# Editing a nanobody against archaeal prefoldin subunit beta

Target, prefoldin subunit beta: MQKIPPNIQHEIQQFQQMEQQYQMVAAQKQKLSIELNETTLALQELEKEADIVYKSIGSILVKTDKEELKKELGEKKENLDVRLKTLERQEQRLLEKLKNMRAKIEQMLGSAGVQAG

Starting binder, a nanobody (VHH): QVQLQESGGGLVQAGGSLRLSCAASGNTISIVAMGWYRQAPGKEREFVAGILGDRINYADSVKGRFTISRDNAKNTVYLQMNSLKPEDTAVYYCAALVVPGYKQYWGQGTQVTVSS

The starting design sat against two helical stretches of the target, one carrying Ile12, Phe15, Gln16 and Glu19, the other Arg102, Glu106, Leu109 and Gly110. It also touched the N-terminus and the C-terminal tail, Val114 to Gly117. Broadly, CDR3 covered the first helix and the N-terminus, CDR1 reached both helices, and CDR2 and the framework met the end of the second helix and the tail. Numbering is sequential along each chain, with no antibody scheme.

All structures here were computed, and every outcome reflects a predicted interface rather than a measured affinity. Each round was built on and compared with the current lead, and its edits were kept only if it took over as lead.

## Round 1: I29Y

I29Y raised the predicted affinity and became the current lead. In CDR1, Ile29 had offered just a backbone hydrogen bond to the target's Arg102. Tyr29 kept that bond, packed against the target's Phe15, Glu19, Tyr22, Leu95 and Leu98, and hydrogen-bonded to Glu19 and Gln23. A large ring with a polar tip seems well suited to this partly greasy, partly polar patch spanning both helices. The binder's Asn27 lost its own bond to Glu19.

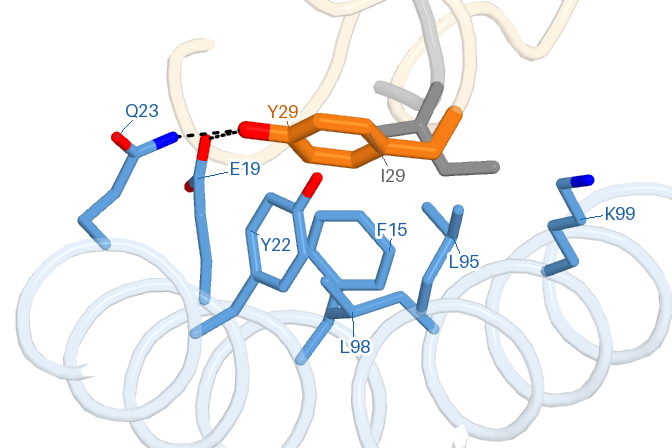
I29Y near the target's Phe15, Glu19, Tyr22, Gln23, Leu95 and Leu98, with the old side chain gray, the new one orange and target residues blue. Throughout, dashed lines are the polar contacts of just the one model drawn; a bond that most other predictions lack is treated as absent in the text.

## Round 2: S30L/I31Y

S30L/I31Y was predicted to be very damaging. In CDR1, Ser30 had rested on the target's Phe15, while Ile31 only grazed its Arg102 and Glu106. The variant could not be placed reliably on the target. Two larger side chains may have crowded the loop, but neither could be blamed individually.

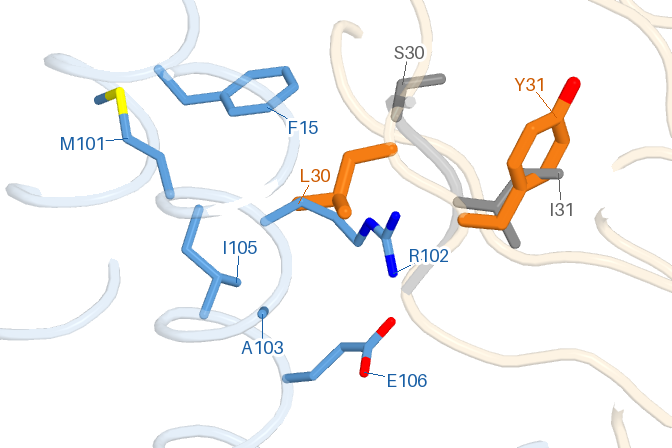
S30L/I31Y laid onto the earlier design's pose, near the target's Phe15, Arg102 and Glu106.

## Round 3: I31R/V99I

With I31R/V99I, predicted affinity was far lower. Arginine put a positive charge at the peripheral CDR1 position 31, and isoleucine enlarged CDR3's Val99, which had packed on the target's Ile12 and Phe15. No dependable complex emerged, so there were no new contacts to show which edit was responsible.

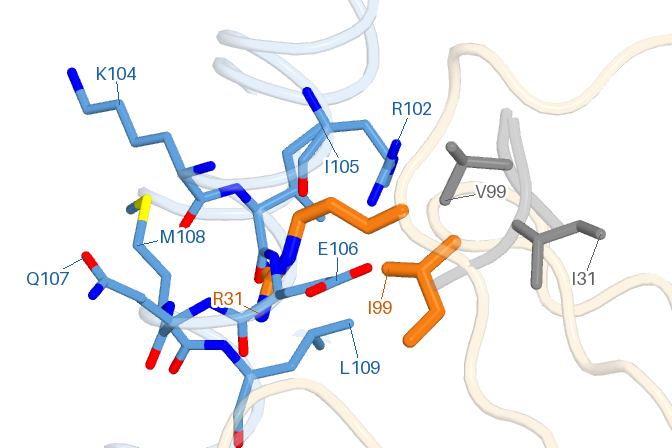
I31R/V99I laid onto the earlier design's pose, near the target's Arg102, Ile105, Glu106 and Leu109.

## Round 4: L52V

L52V was expected to be a stronger binder and took over as the current lead. CDR2's Leu52 had touched the target's Leu109, Val114 and Ala116. The shorter valine kept Leu109 and Ala116 and exchanged Val114 for Gly110 and Gln115. Elsewhere, the binder's Val32 reached the target's Ile105 and the binder's Gln104 bonded to the backbone of Gly117, though Tyr29 lost its backbone bond. The benefit may have come from this wider resettling more than from valine itself.

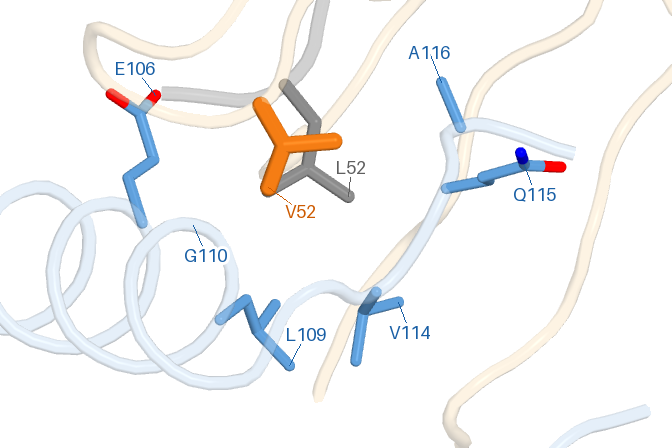
L52V beside the target's Leu109, Gly110, Val114, Gln115 and Ala116.

## Round 5: D54G/V99Y

The predicted effect of D54G/V99Y was strongly negative. Glycine removed the CDR2 side chain that had hydrogen-bonded to the target's Gln107, and tyrosine put a large ring where Val99 had met the target's Ile12 and Phe15. The binding mode became uncertain. The lost bond, a floppier CDR2 or crowding at position 99 could each have contributed.

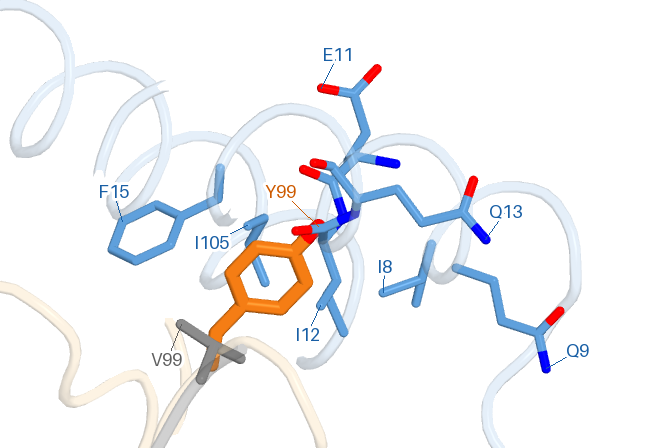
V99Y, with the variant laid onto the earlier design's pose, near the target's Ile12, Phe15 and Ile105.

## Round 6: Y102S

Y102S lowered the predicted affinity. The binder's Tyr102, in CDR3, had lain against a hydrophobic group on the target: Met1, Ile4, Ile12 and Leu109. Serine only brushed Met1 and Ile4, so the likely cost was the nonpolar surface that the ring had covered.

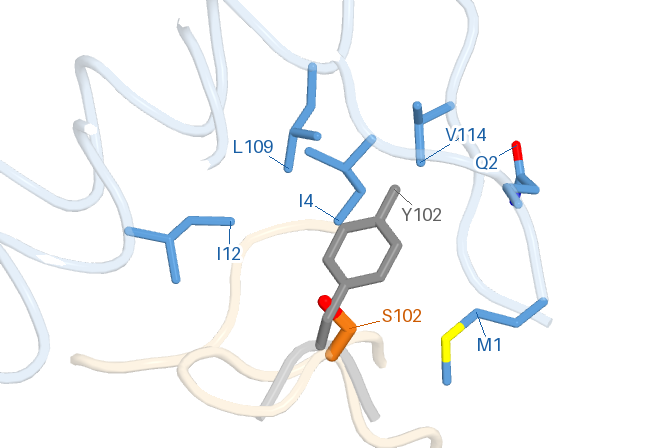
Y102S with the target's Met1, Ile4, Ile12 and Leu109.

## Round 7: V32I/P100T

V32I/P100T was predicted to be advantageous, and both edits passed into the current lead. CDR1's Ile32 kept valine's contacts with the target's Ile105, Glu106 and Leu109 and added Arg102. In CDR3, Pro100 had packed on the target's Phe15 and Gln16, whereas Thr100 packed on Glu19 and hydrogen-bonded to it. The binder's Gly101 also gained a backbone bond to Gln16, and Tyr29 recovered its bond to Arg102. Fuller packing and a hydroxyl facing a carboxylate were both plausible benefits, but their shares could not be separated.

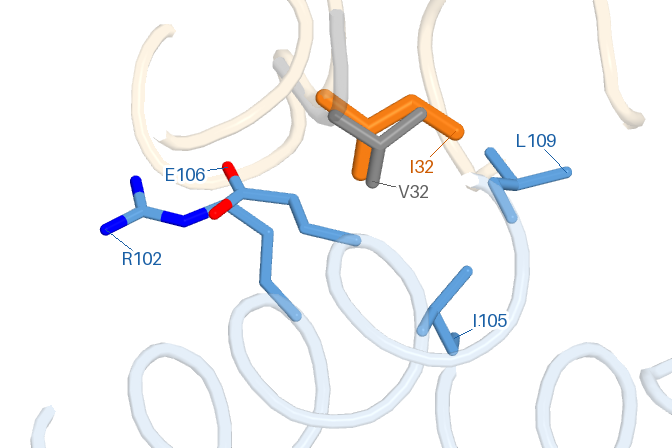
V32I against the target's Arg102, Ile105, Glu106 and Leu109.

## Round 8: I32V/T100S

I32V/T100S was expected to be a weaker binder. Each edit removed a methyl group. Val32 touched the same target residues as Ile32 had, and Ser100 still bonded to the target's Glu19 but no longer packed on it. The binder's Gly101 lost its bond to Gln16. This suggested that a hydroxyl alone was not the whole benefit of round 7, although either edit could have caused the decline.

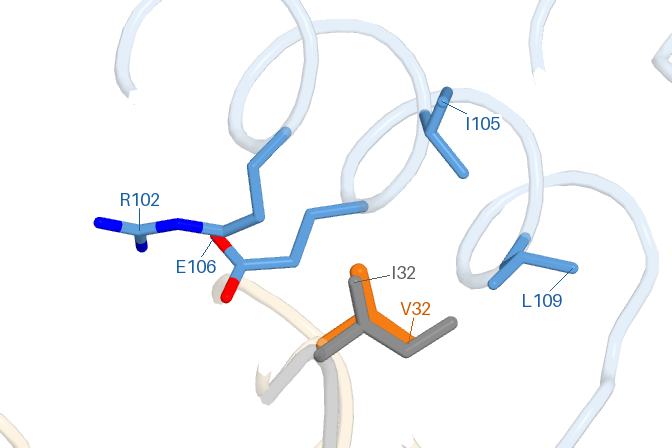
I32V beside the target's Arg102, Ile105, Glu106 and Leu109.

## Round 9: G53P

Predicted affinity fell sharply with G53P. CDR2's Gly53 had hardly touched the target's Glu106. Proline packed against it, but the whole pose moved, and the binder's Tyr102 lost the target's Pro5 and Ile12. This spot may need the small size or backbone freedom of glycine.

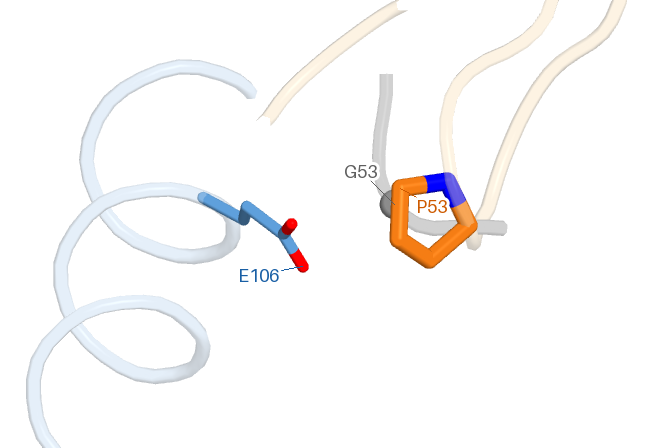
G53P next to the target's Glu106.

## Round 10: T28Y/G53Y

T28Y/G53Y had a large negative predicted effect. CDR1's Thr28 had skimmed the target's Arg102, and Tyr28 found no consistent partner. Tyr53 packed on the target's Glu106 and Gln107, and the binder's Arg70 gained a salt bridge to Glu106. These added contacts did not explain the result. It agreed with a preference for glycine at position 53, though T28Y may have contributed.

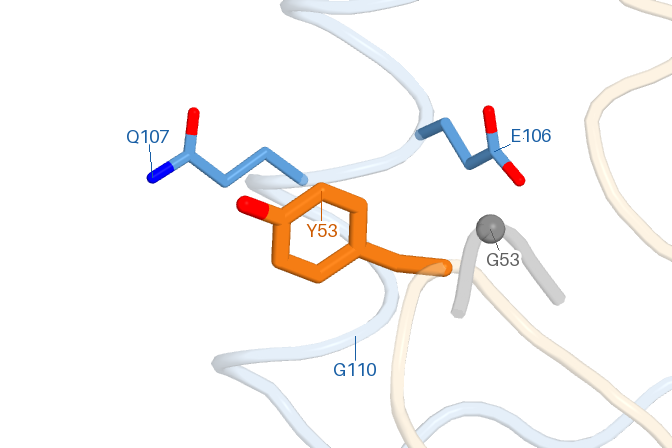
G53Y near the target's Glu106, Gln107 and Gly110.

## Round 11: I31T/R55K

I31T/R55K was predicted to be damaging. Thr31 stayed as marginal to the target's Arg102 and Glu106 as Ile31 had been, and CDR2's Lys55 packed on the target's Gly110 just as arginine had. The contacts offered no clear explanation.

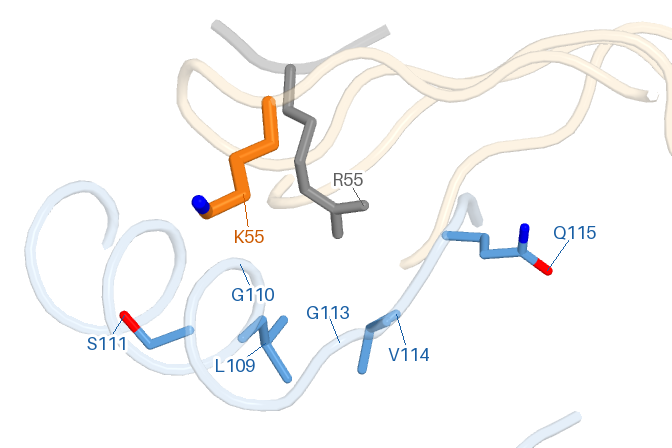
R55K near the target's Leu109, Gly110 and Val114.

## Round 12: T28Q/T100Y

T28Q/T100Y was expected to be a much weaker binder. Thr28 had been at the edge of the interface, but Thr100 had both packed on and bonded to the target's Glu19. The variant had no trustworthy pose. A tyrosine may be too large for threonine's place against the helix, although that edit was not tested alone.

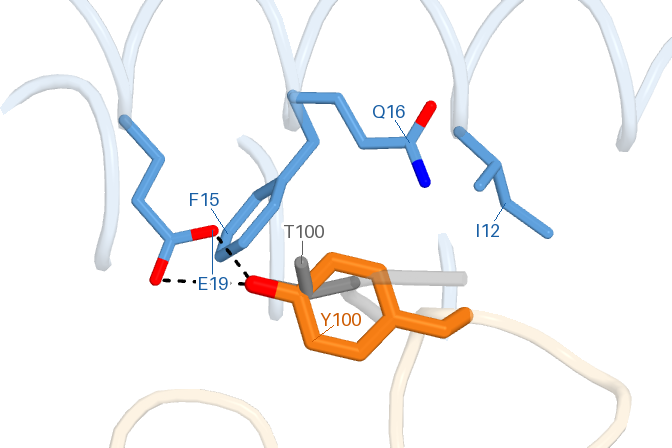
T100Y with the target's Ile12, Phe15, Gln16 and Glu19.

## Round 13: V52L/V98T

V52L/V98T gave a higher predicted affinity and became the current lead. By this stage Val52 only grazed the target's Glu106 and Leu109, and the restored leucine packed on Leu109 and Ala116. The binder's Asn57 gained a bond to the backbone of Ala116, and its Phe47 moved from Gln115 to Ala116 and Gly117. CDR3 position 98 had no stable target contact with either side chain, but could have acted through loop shape. Given round 4, the preferred size at position 52 may depend on the rest of the binder.

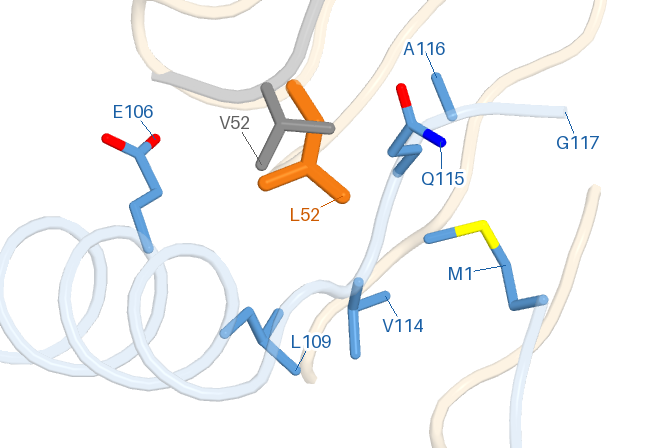
V52L among the target's Leu109, Val114, Ala116 and Gly117.

## Round 14: G101R

The predicted effect of G101R was negative. CDR3's Gly101 had hydrogen-bonded through its backbone to the target's Gln16, which Arg101 scarcely touched. The binder's Ile32 also lost Ile105, and its Leu52 lost Leu109. Glycine probably allowed a loop shape that brought the backbone close to the helix.

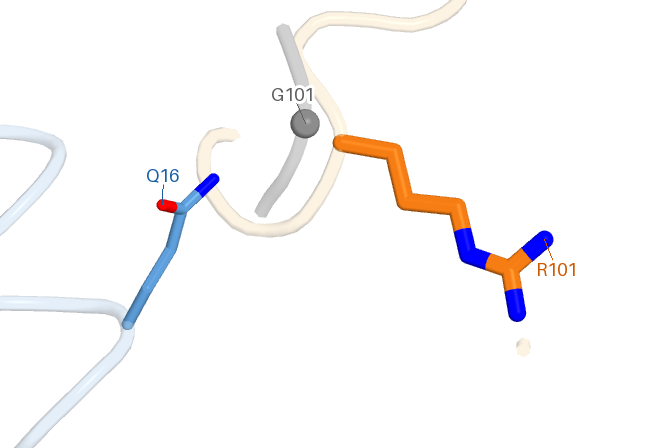
G101R next to the target's Gln16.

## Round 15: Y29F

Y29F, which removed a single hydroxyl, was predicted to be severely damaging. Phe29 still packed on the target's Phe15, Leu95 and Leu98, and now on Lys99 and Arg102, but lost Tyr22 and the hydrogen bonds to Glu19 and Gln23. The binder's Asn27 bonded to Glu19 again without making up the loss. The hydroxyl appeared to anchor the ring toward the first helix.

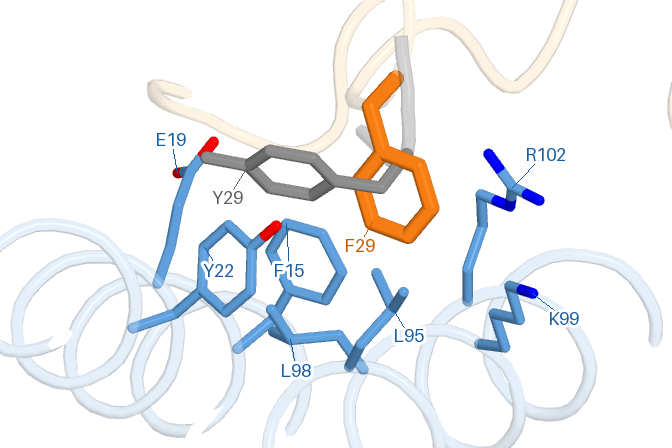
Y29F among the target's Phe15, Glu19, Tyr22, Leu95, Leu98 and Lys99.

## Round 16: Y29L

With Y29L, predicted affinity was lower. Leu29 kept the backbone bond to the target's Arg102 and the packing on Leu95 and Leu98, but lost all of tyrosine's contacts with the first helix. Hydrophobic packing apparently did only part of the job. The contacts did not reveal why leucine cost less than phenylalanine.

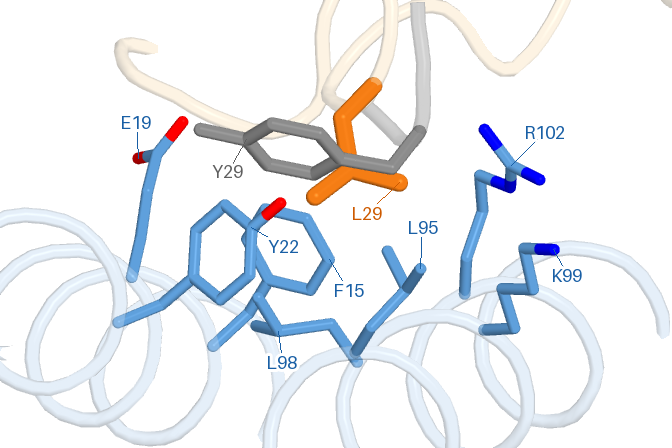
Y29L with the target's Phe15, Glu19, Tyr22, Leu95 and Leu98.

## Round 17: Y29F/V99F

Y29F/V99F was expected to bind far more weakly. It removed the Tyr29 hydroxyl and put a ring in place of Val99, which had nestled against the target's Ile12, Phe15 and Ile105. No convincing pose was found. Y29F alone had been very costly but still gave a pose, so Phe99 probably added a problem of its own.

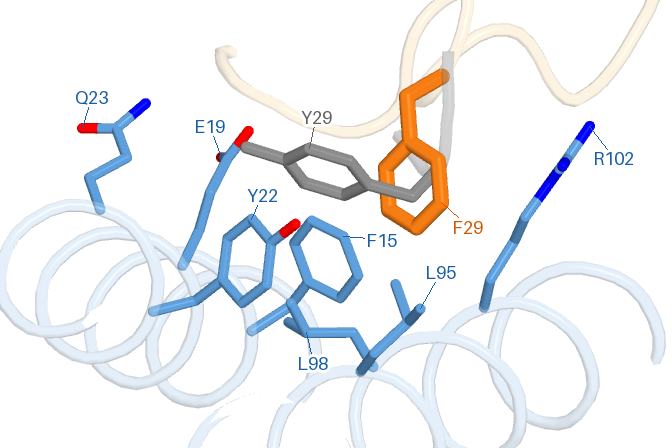
Y29F near the target's Phe15, Glu19, Tyr22, Gln23 and Leu98.

## Round 18: Y29L/I32V

Y29L/I32V had a negative predicted effect. Leu29 again held the target's Leu95, Leu98 and Arg102 while giving up the first helix. Val32 kept the target's Arg102 and Glu106 and traded Ile105 for Leu109. Since Y29L alone had already lowered predicted affinity, this said little about valine.

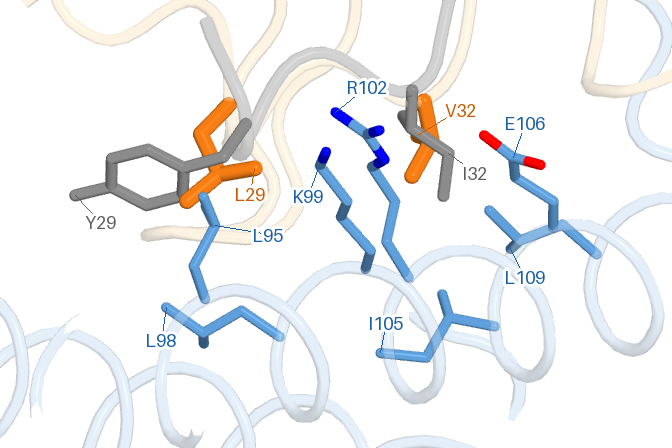
Y29L/I32V along the target's Leu95, Leu98, Arg102, Ile105, Glu106 and Leu109.

## Round 19: Y29H/I32L

Predicted affinity declined with Y29H/I32L. His29 bonded to the target's Glu19 and packed on Glu19 and Tyr22, but missed Phe15, Gln23, Leu95 and Leu98. Leu32 touched the target's Ile105 and Leu109 while losing Arg102 and Glu106. Histidine seemed to supply mainly the polar half of tyrosine's role, though I32L may have shared the cost.

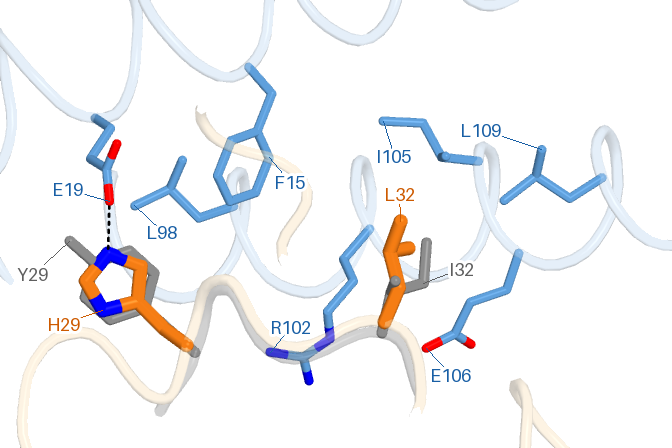
Y29H/I32L with the target's Phe15, Glu19, Leu98, Arg102, Ile105 and Leu109.

## The final design

The best design was the lead from round 13: QVQLQESGGGLVQAGGSLRLSCAASGNTYSIIAMGWYRQAPGKEREFVAGILGDRINYADSVKGRFTISRDNAKNTVYLQMNSLKPEDTAVYYCAALTVTGYKQYWGQGTQVTVSS

It differed from the start by I29Y/V32I/V98T/P100T, with position 52 back at leucine. Its predicted affinity was far higher than the starting design's, and its interface was modelled with confidence.

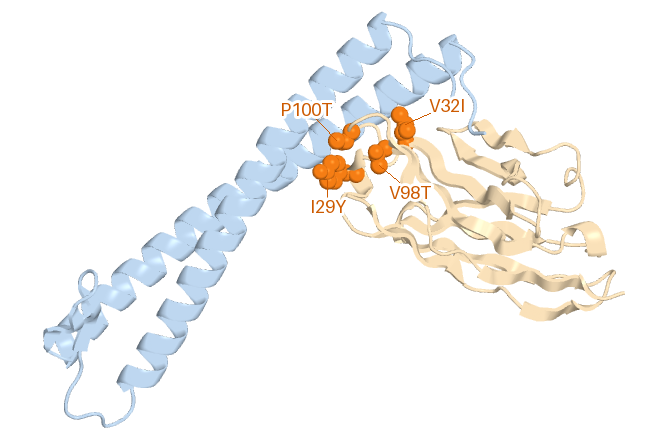
The whole final complex, with the target pale blue, the binder pale orange and the side chains that differ from the start as orange spheres.

## What this target wants from a binder

The predictions favor, most clearly, tyrosine at binder position 29, where it can cover the target's Phe15, Tyr22, Leu95 and Leu98 while bonding to Glu19 and Gln23. They also favor a large side chain such as tyrosine at binder position 102, over the target's Ile4 and Ile12. Ile32 against the second helix and Thr100 against Glu19 are supported as a pair. Binder position 52 suits an aliphatic residue near the target's Leu109 and Ala116, with the binder's Phe47, Arg55 and Asn57 holding the tail.

The predictions argue against replacing the binder's Gly53 or Gly101, or removing the Tyr29 hydroxyl. Val99, against the target's Ile12, Phe15 and Ile105, is best kept compact: every variant that enlarged it lost a reliable pose, although each carried a second edit. The same caution, with the same caveat, applies to added bulk at binder positions 30, 31 and 100.